A phenylalanine on a loop was the landmark of this site on the target, a tail fiber assembly protein. Nearby lay a strand carrying more aromatic residues and the side of a helix.

Target sequence: MIFYNAQTNGFYISEFNDIPADAVEITNECYAQLLQKQSAGLVIQPDKNGHPVAIEYVLTADEIIASNKLEQQQLINAANKKISILQDVIDLGMIESNEAEQLKQWKTYRILLTRVDTSVINVTFPEKPE

Starting minibinder, 67 residues: SNNMTTEELIDAILEEAEETFKRYAKLKKEAKIRIAKQVLKNQLPIMSKKDDKDLKKFFNLIIKFLN

Predicted complex (target, then binder):
Amino acid sequence: MIFYNAQTNGFYISEFNDIPADAVEITNECYAQLLQKQSAGLVIQPDKNGHPVAIEYVLTADEIIASNKLEQQQLINAANKKISILQDVIDLGMIESNEAEQLKQWKTYRILLTRVDTSVINVTFPEKPE
Amino acid sequence: SNNMTTEELIDAILEEAEETFKRYAKLKKEAKIRIAKQVLKNQLPIMSKKDDKDLKKFFNLIIKFLN
Repeated sequence: MIFYNAQTNGFYISEFNDIPADAVEITNECYAQLLQKQSAGLVIQPDKNGHPVAIEYVLTADEIIASNKLEQQQLINAANKKISILQDVIDLGMIESNEAEQLKQWKTYRILLTRVDTSVINVTFPEKPE
Repeated sequence: SNNMTTEELIDAILEEAEETFKRYAKLKKEAKIRIAKQVLKNQLPIMSKKDDKDLKKFFNLIIKFLN
């Protein structure tokens, strides 16, 4: 049988563990769902009744700033790849649609990305072209 | 049966911890430490009572994540 203790934020199994007196029993299915939610980026914390729930992870300001800087770099890298392909199309005379307009939009987007101030917690990234 | 075997439970803990660590692999060390502490608090009571081999796997995942 699987138990959760709100005070330790820990899961216990009656086969191996001494079960804390204030622990609550959960089903194997509940525990499996909580694990899946944790791997998807949620954190397991107690509710007011001492039951385990998966909630949004609360990052510190420094963690948020680091995450935003990483996202900015990932978006710039993706834009660089898209721009490189579009530039090759133009350079080789292989335009089949609006690749010149797409290239302008993606270059504009990349410029806007570099101007995002990721040293603060509240940032908004520009919308991707197309 | 609706009950997971102990082996299935341990495998699930290890798999989901690895997926969590992959998701957050590019964060700064301070964020990674907080995430590792959460996973450790959640799962250590079960993992500490199982075979030493599985406990070593669990700690190796954490060490790899924090490096």

Every structure and effect described here came from computational prediction of the interface, and none was measured.

At the start, the binder's first helix ran along target Y31, L35 and S39, while its second reached from target E63 and Y57 to the F11–I13 strand and that phenylalanine, F16. All changes were in the binder, and each variant was built on and compared with the baseline, meaning the best design up to that point.

## T20Y and R34H

Let's talk about T20Y with R34H, which hurt predicted binding. Binder T20 had hydrogen-bonded to the backbone of target Q38, while binder R34 lay against target Y57 and formed a salt bridge with E63. Histidine, shorter and mostly neutral, would probably replace that bridge poorly, but the variant had no reliable pose to check.

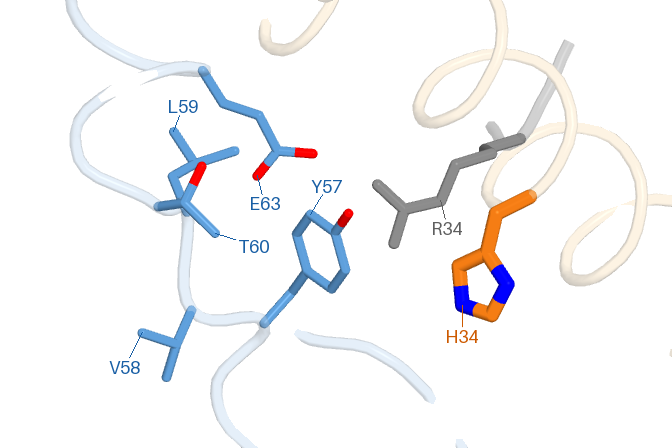
R34H near target Y57 and E63, with the old side chain gray, the new one orange and target residues blue. Dashes in these pictures mark polar contacts in a single prediction; the discussion ignores those that don't recur across predictions.

## I35V and P45I

With I35V and P45I, the binder was predicted to bind less readily. Its I35 had rested on target Y57, and its P45 on target Y12, with a backbone hydrogen bond to N17. The variant could not be placed confidently. Valine's shorter reach or the loss of proline's compact ring could have been responsible.

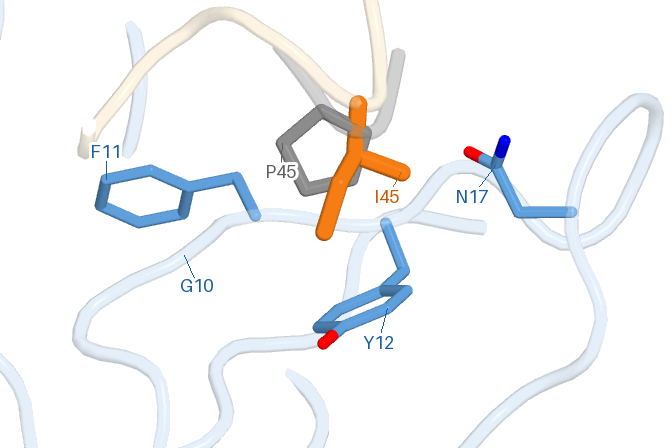
P45I beside target F11, Y12 and N17.

## L27R and V39A

Once L27R and V39A were introduced, the modelled interaction weakened. Binder L27, in the loop between the helices, had only grazed target S67, and binder V39 had only brushed target Q38. Such light contacts did not explain the loss, and no dependable pose emerged.

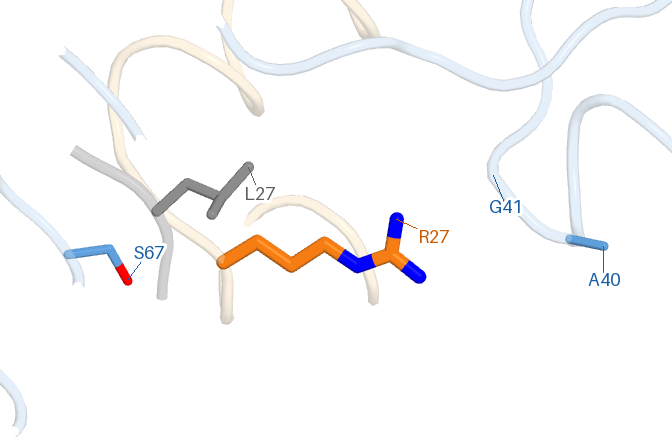
L27R with target A40, G41 and S67.

## P45V and I46N

The P45V and I46N pair underperformed the baseline in the prediction. Binder I46 had covered target F11, Y12 and I13, next to the proline's seat on Y12. Polar asparagine seemed a poor match for that greasy patch, though the pose was uncertain and the proline change may have contributed.

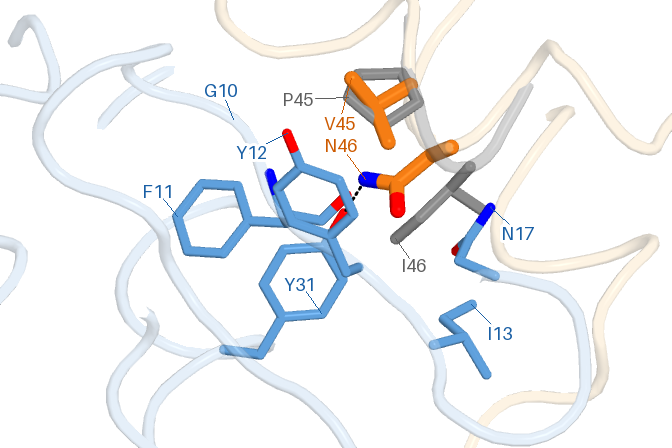
I46N and P45V at target F11, Y12 and I13.

## T20Y and V39S

Consider T20Y with V39S, which hurt computed binding. Tyrosine put a large ring where binder T20 had bonded to the backbone of target Q38, and serine made binder position 39 polar near that same target residue. Either could have spoiled the fit, and the model gave no trustworthy placement.

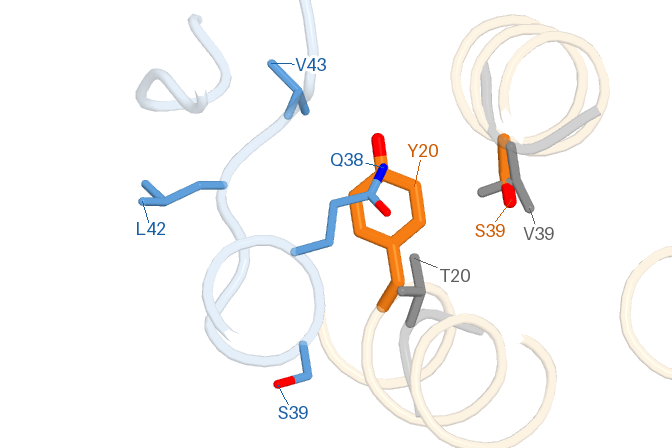
T20Y and V39S around target Q38, S39 and V43.

## A12L and Y24I

Carrying A12L and Y24I, the binder was expected to bind more readily, and this became the baseline. Binder A12 had scarcely reached target L35, whereas leucine packed against A32 and L35. Binder I24 gave up the tyrosine's packing and hydrogen bond at target G41.

Elsewhere, binder I35 and V39 gained packing on target V43 and Q38, while binder K28 and A31 came off target A66 and E63. Leucine filling space along the target helix was the likelier benefit, but the changes were not separated.

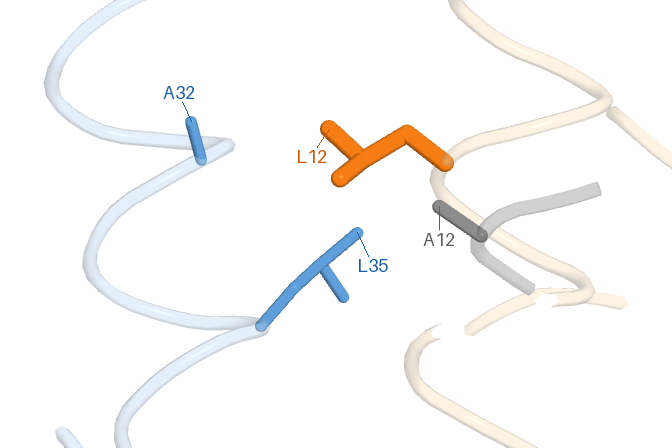
A12L next to target A32 and L35.

## A31G and N42Q

After A31G and N42Q went in, the predicted interaction weakened sharply, leaving no convincing pose. Binder A31 had been resting on target Y57, and binder N42 had hydrogen-bonded with target N9, F11 and Q38. Glycine might have loosened the second helix, or the longer glutamine might have disturbed that network in this background.

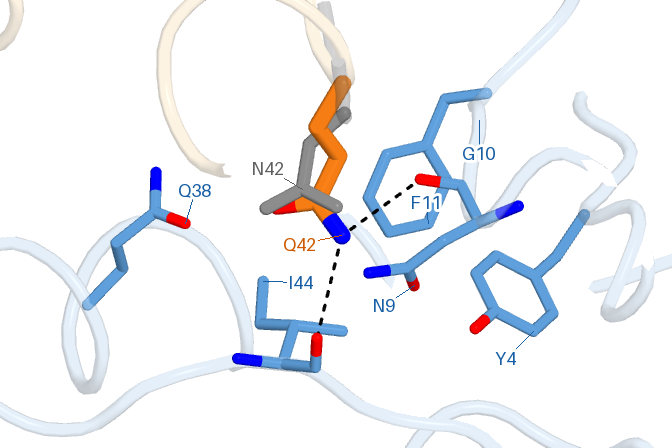
N42Q among target N9, F11 and Q38.

## L9F and I46V

Against the baseline, L9F with I46V came out worse in the model. Binder F9 kept the leucine's contacts with target I2 and Y31 but traded target I13 for N28. Binder V46 held target Y12 and I13 yet lost F11, plausibly because valine is a carbon shorter. Binder K41 also gained packing on target T8, while binder R34 lost its packing on target E63.

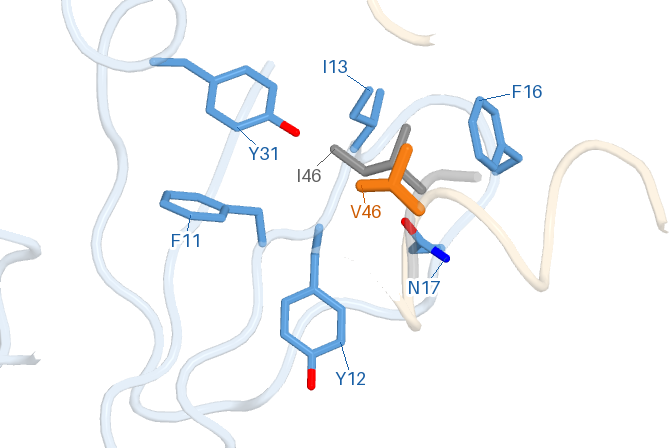
I46V against target F11, Y12 and I13.

## M4T and Q38F

Let's take M4T with Q38F, which badly hurt predicted binding. Binder M4 had only skimmed target N28, and binder Q38 had sat loosely by target N9, V43 and Q45. A rigid phenyl ring may have crowded that partly polar spot, but without a reliable pose the size of the drop went unexplained.

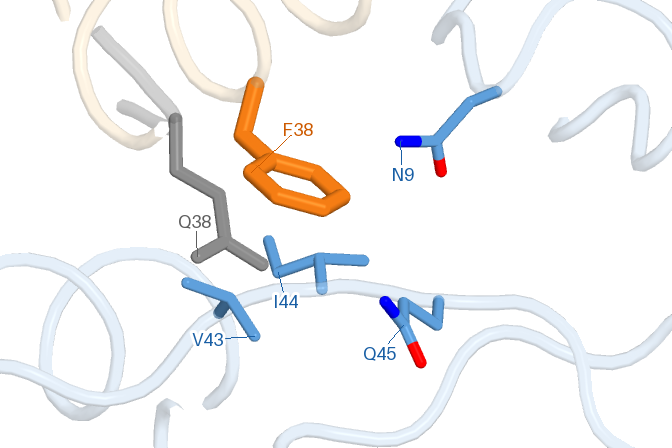
Q38F near target N9, V43, I44 and Q45.

## I35L and Q38H

Given I35L and Q38H, the binder bound less readily in the model. Binder L35 kept target Y57 but lost V43. Binder H38 packed against target V43 and I44 and bonded to the I44 backbone, and binder R23 gained target G41. Meanwhile, binder N42 lost its hydrogen bonds with target N9. New contacts at a changed position did not guarantee a better interface.

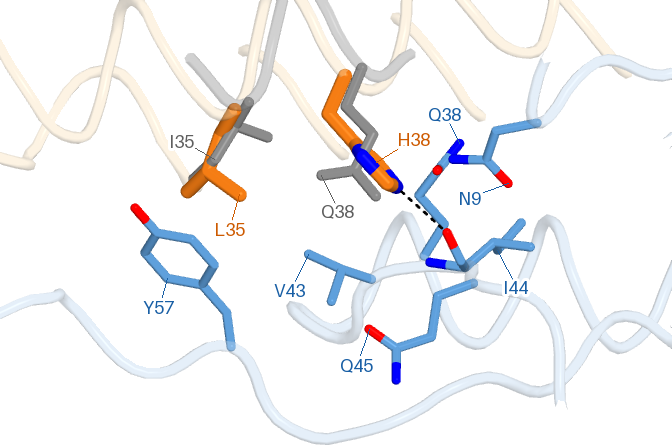
Q38H and I35L with target V43, I44 and Y57.

## P45I and I46W

Once P45I and I46W were in place, the computed interaction became much weaker, with no settled pose. These binder positions had fitted against the target's F11–I13 strand. Both replacements were hydrophobic but larger, suggesting that the patch needed the right shape as well as grease.

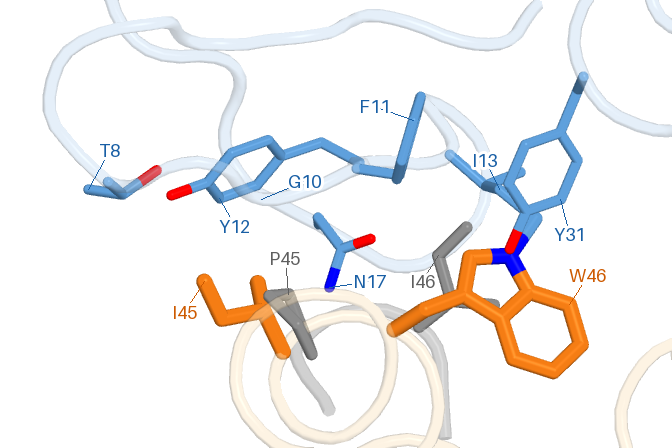
P45I and I46W beside target F11, Y12, I13 and N17.

## T20N and P45I

The set T20N and P45I fell far below the baseline in predicted binding. Binder T20 had been bonding to the backbone of target Q38 and S39, and asparagine, though polar, may have lacked the geometry for that. The pose was doubtful, as with each earlier replacement of binder P45, which pointed toward the proline's fit on target Y12 without isolating it.

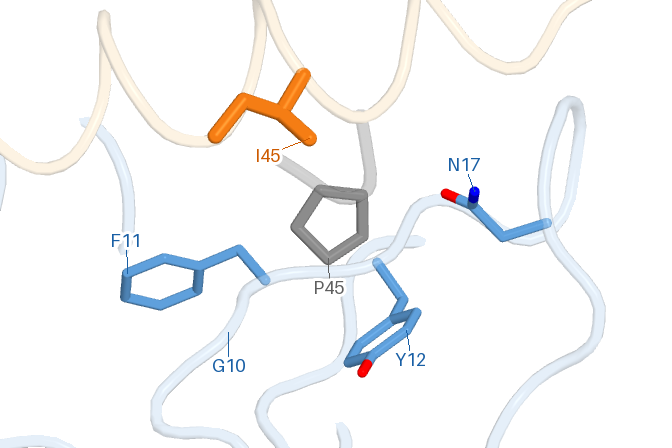
P45I near target Y12 and N17, with the variant laid onto the earlier design's pose.

## E19K and K50V

With E19K and K50V, the binder was predicted to bind far more readily, and both were carried forward. Binder K19 lay against target S39, which the glutamate had hardly reached. Binder V50 packed on target F16, where the lysine had made no lasting contact.

Binder I10 also joined in on target F16, and binder M4 and R23 gained target N28 and G41, although binder I35 lost target V43. Better burial of the phenylalanine was a reasonable explanation, but K19 may have shared the credit.

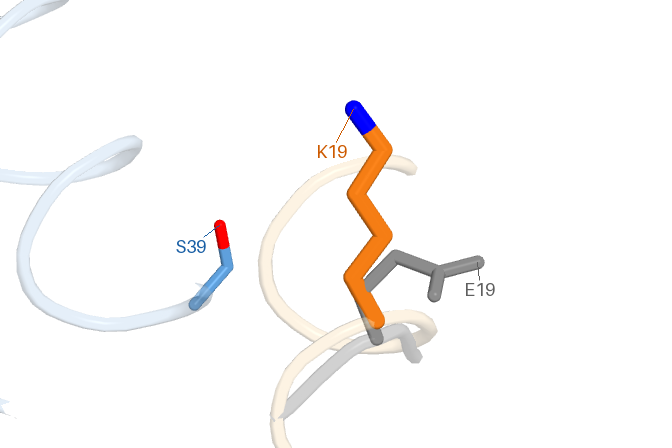
E19K beside target S39.

## N42M and Q43M

When N42M and Q43M were introduced, the modelled interaction weakened greatly. Binder N42 had hydrogen-bonded with target N9, F11 and Q38, and binder Q43 with target Y31. No credible pose remained. Methionine cannot reproduce an amide's side-chain hydrogen bonds, so this stretch probably needed polarity at one or both positions.

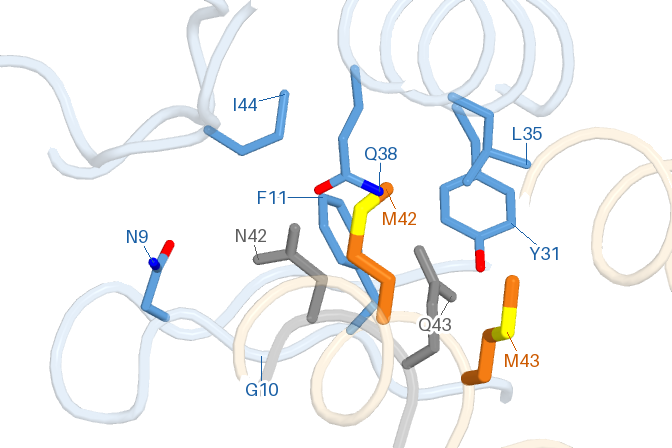
N42M and Q43M among target N9, F11, Y31 and Q38.

## E30D and V39S

Now for E30D with V39S, which cost a great deal of predicted binding. Binder position 30 only grazed the target before and after. Binder S39 lost the valine's packing on target Q38, and binder N42 lost a hydrogen bond to target N9. Those shifts looked modest for such a drop, so aspartate's poor helix propensity may have contributed.

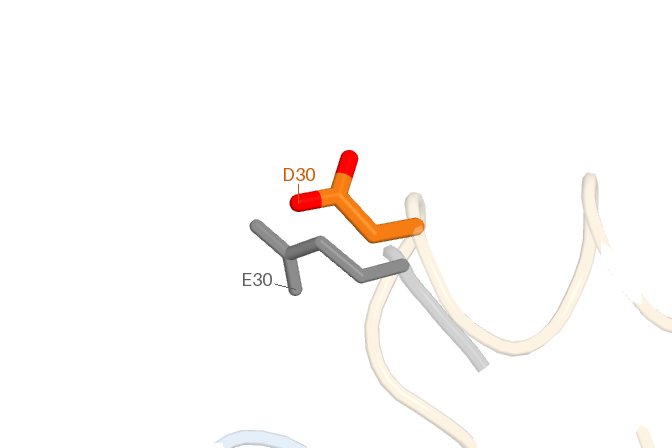
E30D, with the old binder laid onto the new pose and no target residue close enough to draw.

## E16Q and I35L

Bearing E16Q and I35L, the binder was expected to bind about as before, so the baseline stayed. Binder Q16 kept target L35 and the hydrogen bond to S39 while losing Q36, suggesting that the charge was dispensable. Binder L35 still rested on target Y57. Binder N42 again lost its bonds to target N9, which made them a weaker explanation for the earlier losses.

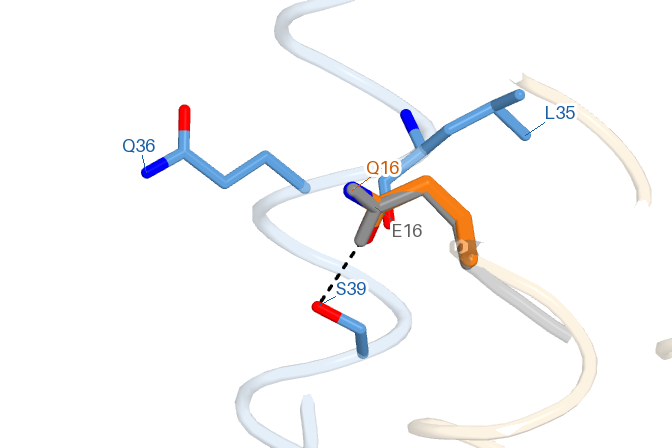
E16Q with target L35, Q36 and S39.

## S1N and N42Q

Once S1N and N42Q were added, the predicted interaction stayed much the same, and neither was kept. Binder position 1 lost only a faint touch on target N28. Binder Q42 retained the hydrogen bonds with target F11 and Q38 but not N9, and binder L12 gained target Y31. Glutamine was tolerated here, casting suspicion on A31G in the earlier pairing, although the baseline had changed since.

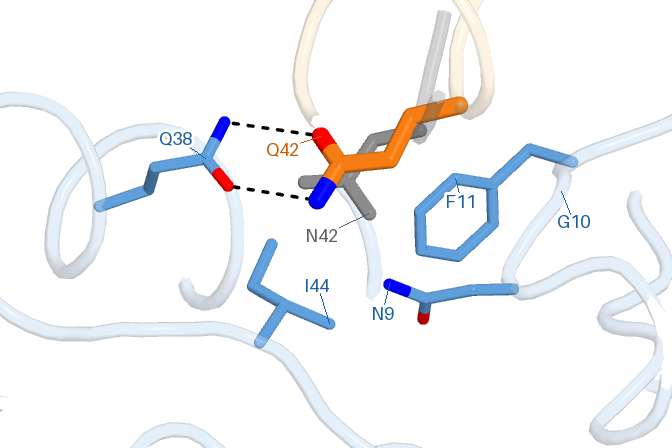
N42Q beside target N9, F11 and Q38.

## L9I and I24Y

The L9I and I24Y pair outperformed the baseline in the prediction and replaced it. Binder I9 packed on target I2 in place of target I13 and Y31. The restored binder Y24 hydrogen-bonded to the backbone of target G41, which isoleucine's side chain could not do.

Binder L12 gained target Y31 as binder I13 left it, binder I35 came off target Y57, and binder N42 lost a bond to target N9. The recovered tyrosine bond plausibly helped, though so might the repacking around I9.

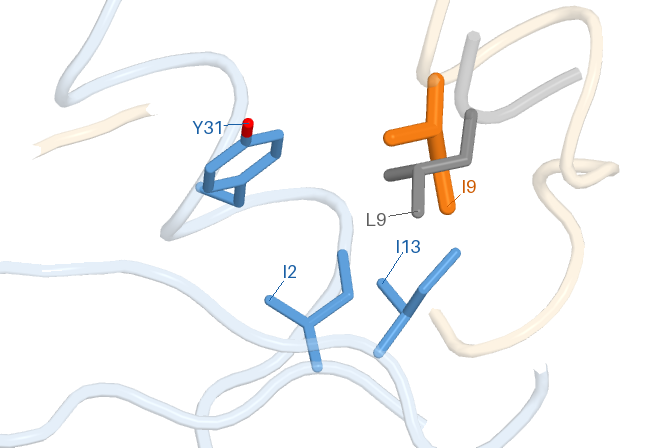
L9I near target I2, I13 and Y31.

## M4E and K49D

Let's look at M4E with K49D, which hurt predicted binding and was not kept. Binder E4 lost the methionine's packing on target N28. Binder D49 stayed on target F16 and added a hydrogen bond to N17, while binder I9 and I13 gained target Y31 and binder Q38 gained target V43. The contacts alone did not explain the decline, though added negative charge may have suited this acidic target poorly.

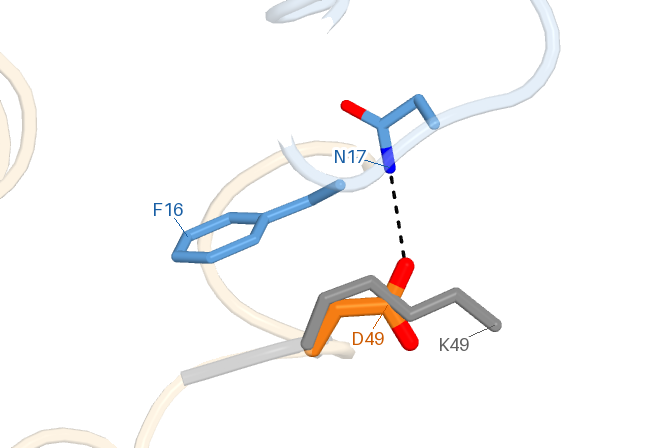
K49D beside target F16 and N17.

## The best design

The L9I and I24Y variant was the overall best, with a confidently modelled interface and far better predicted binding than the start. It carried L9I, A12L, E19K and K50V, with position 24 back at tyrosine.

Final sequence: SNNMTTEEIIDLILEEAEKTFKRYAKLKKEAKIRIAKQVLKNQLPIMSKVDDKDLKKFFNLIIKFLN

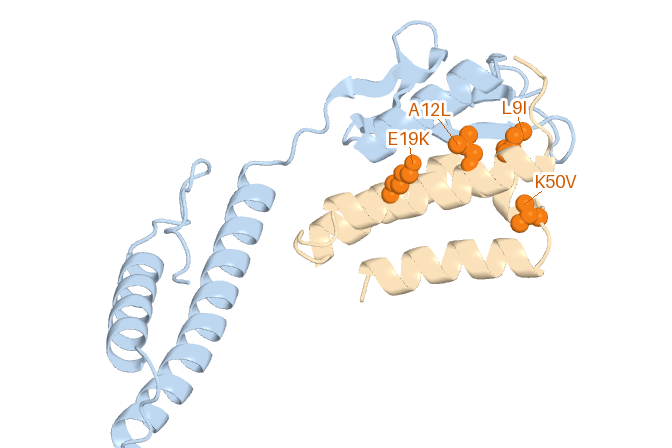
The whole final complex, with the target pale blue, the binder pale orange and side chains that differ from the start as orange spheres.

## What this target wanted

Since changes came in pairs, preferences at single positions remained inferences. On the binder's second helix, the predictions favored P45 and I46 against the target's F11–I13 strand, amides at binder 42 and 43 for target Q38 and Y31, valine at binder 39, and binder R34 opposite target E63.

On the first helix, they favored aliphatic side chains at binder 9 and 12 for target I2, Y31, A32 and L35, and hydrogen-bonding ones at binder 16, 20, 23 and 24 along target S39–G41. Binder K19 with V50 was strongly favored, although V50's contact did not persist in the final model, where binder T6, I10, I46 and K49 surrounded target F16.

The predictions argued against replacing binder P45 or T20, resizing I46 or making it polar, shrinking V39, putting rings at binder 38, removing the amides at 42 and 43 together, or making 4 and 49 both acidic.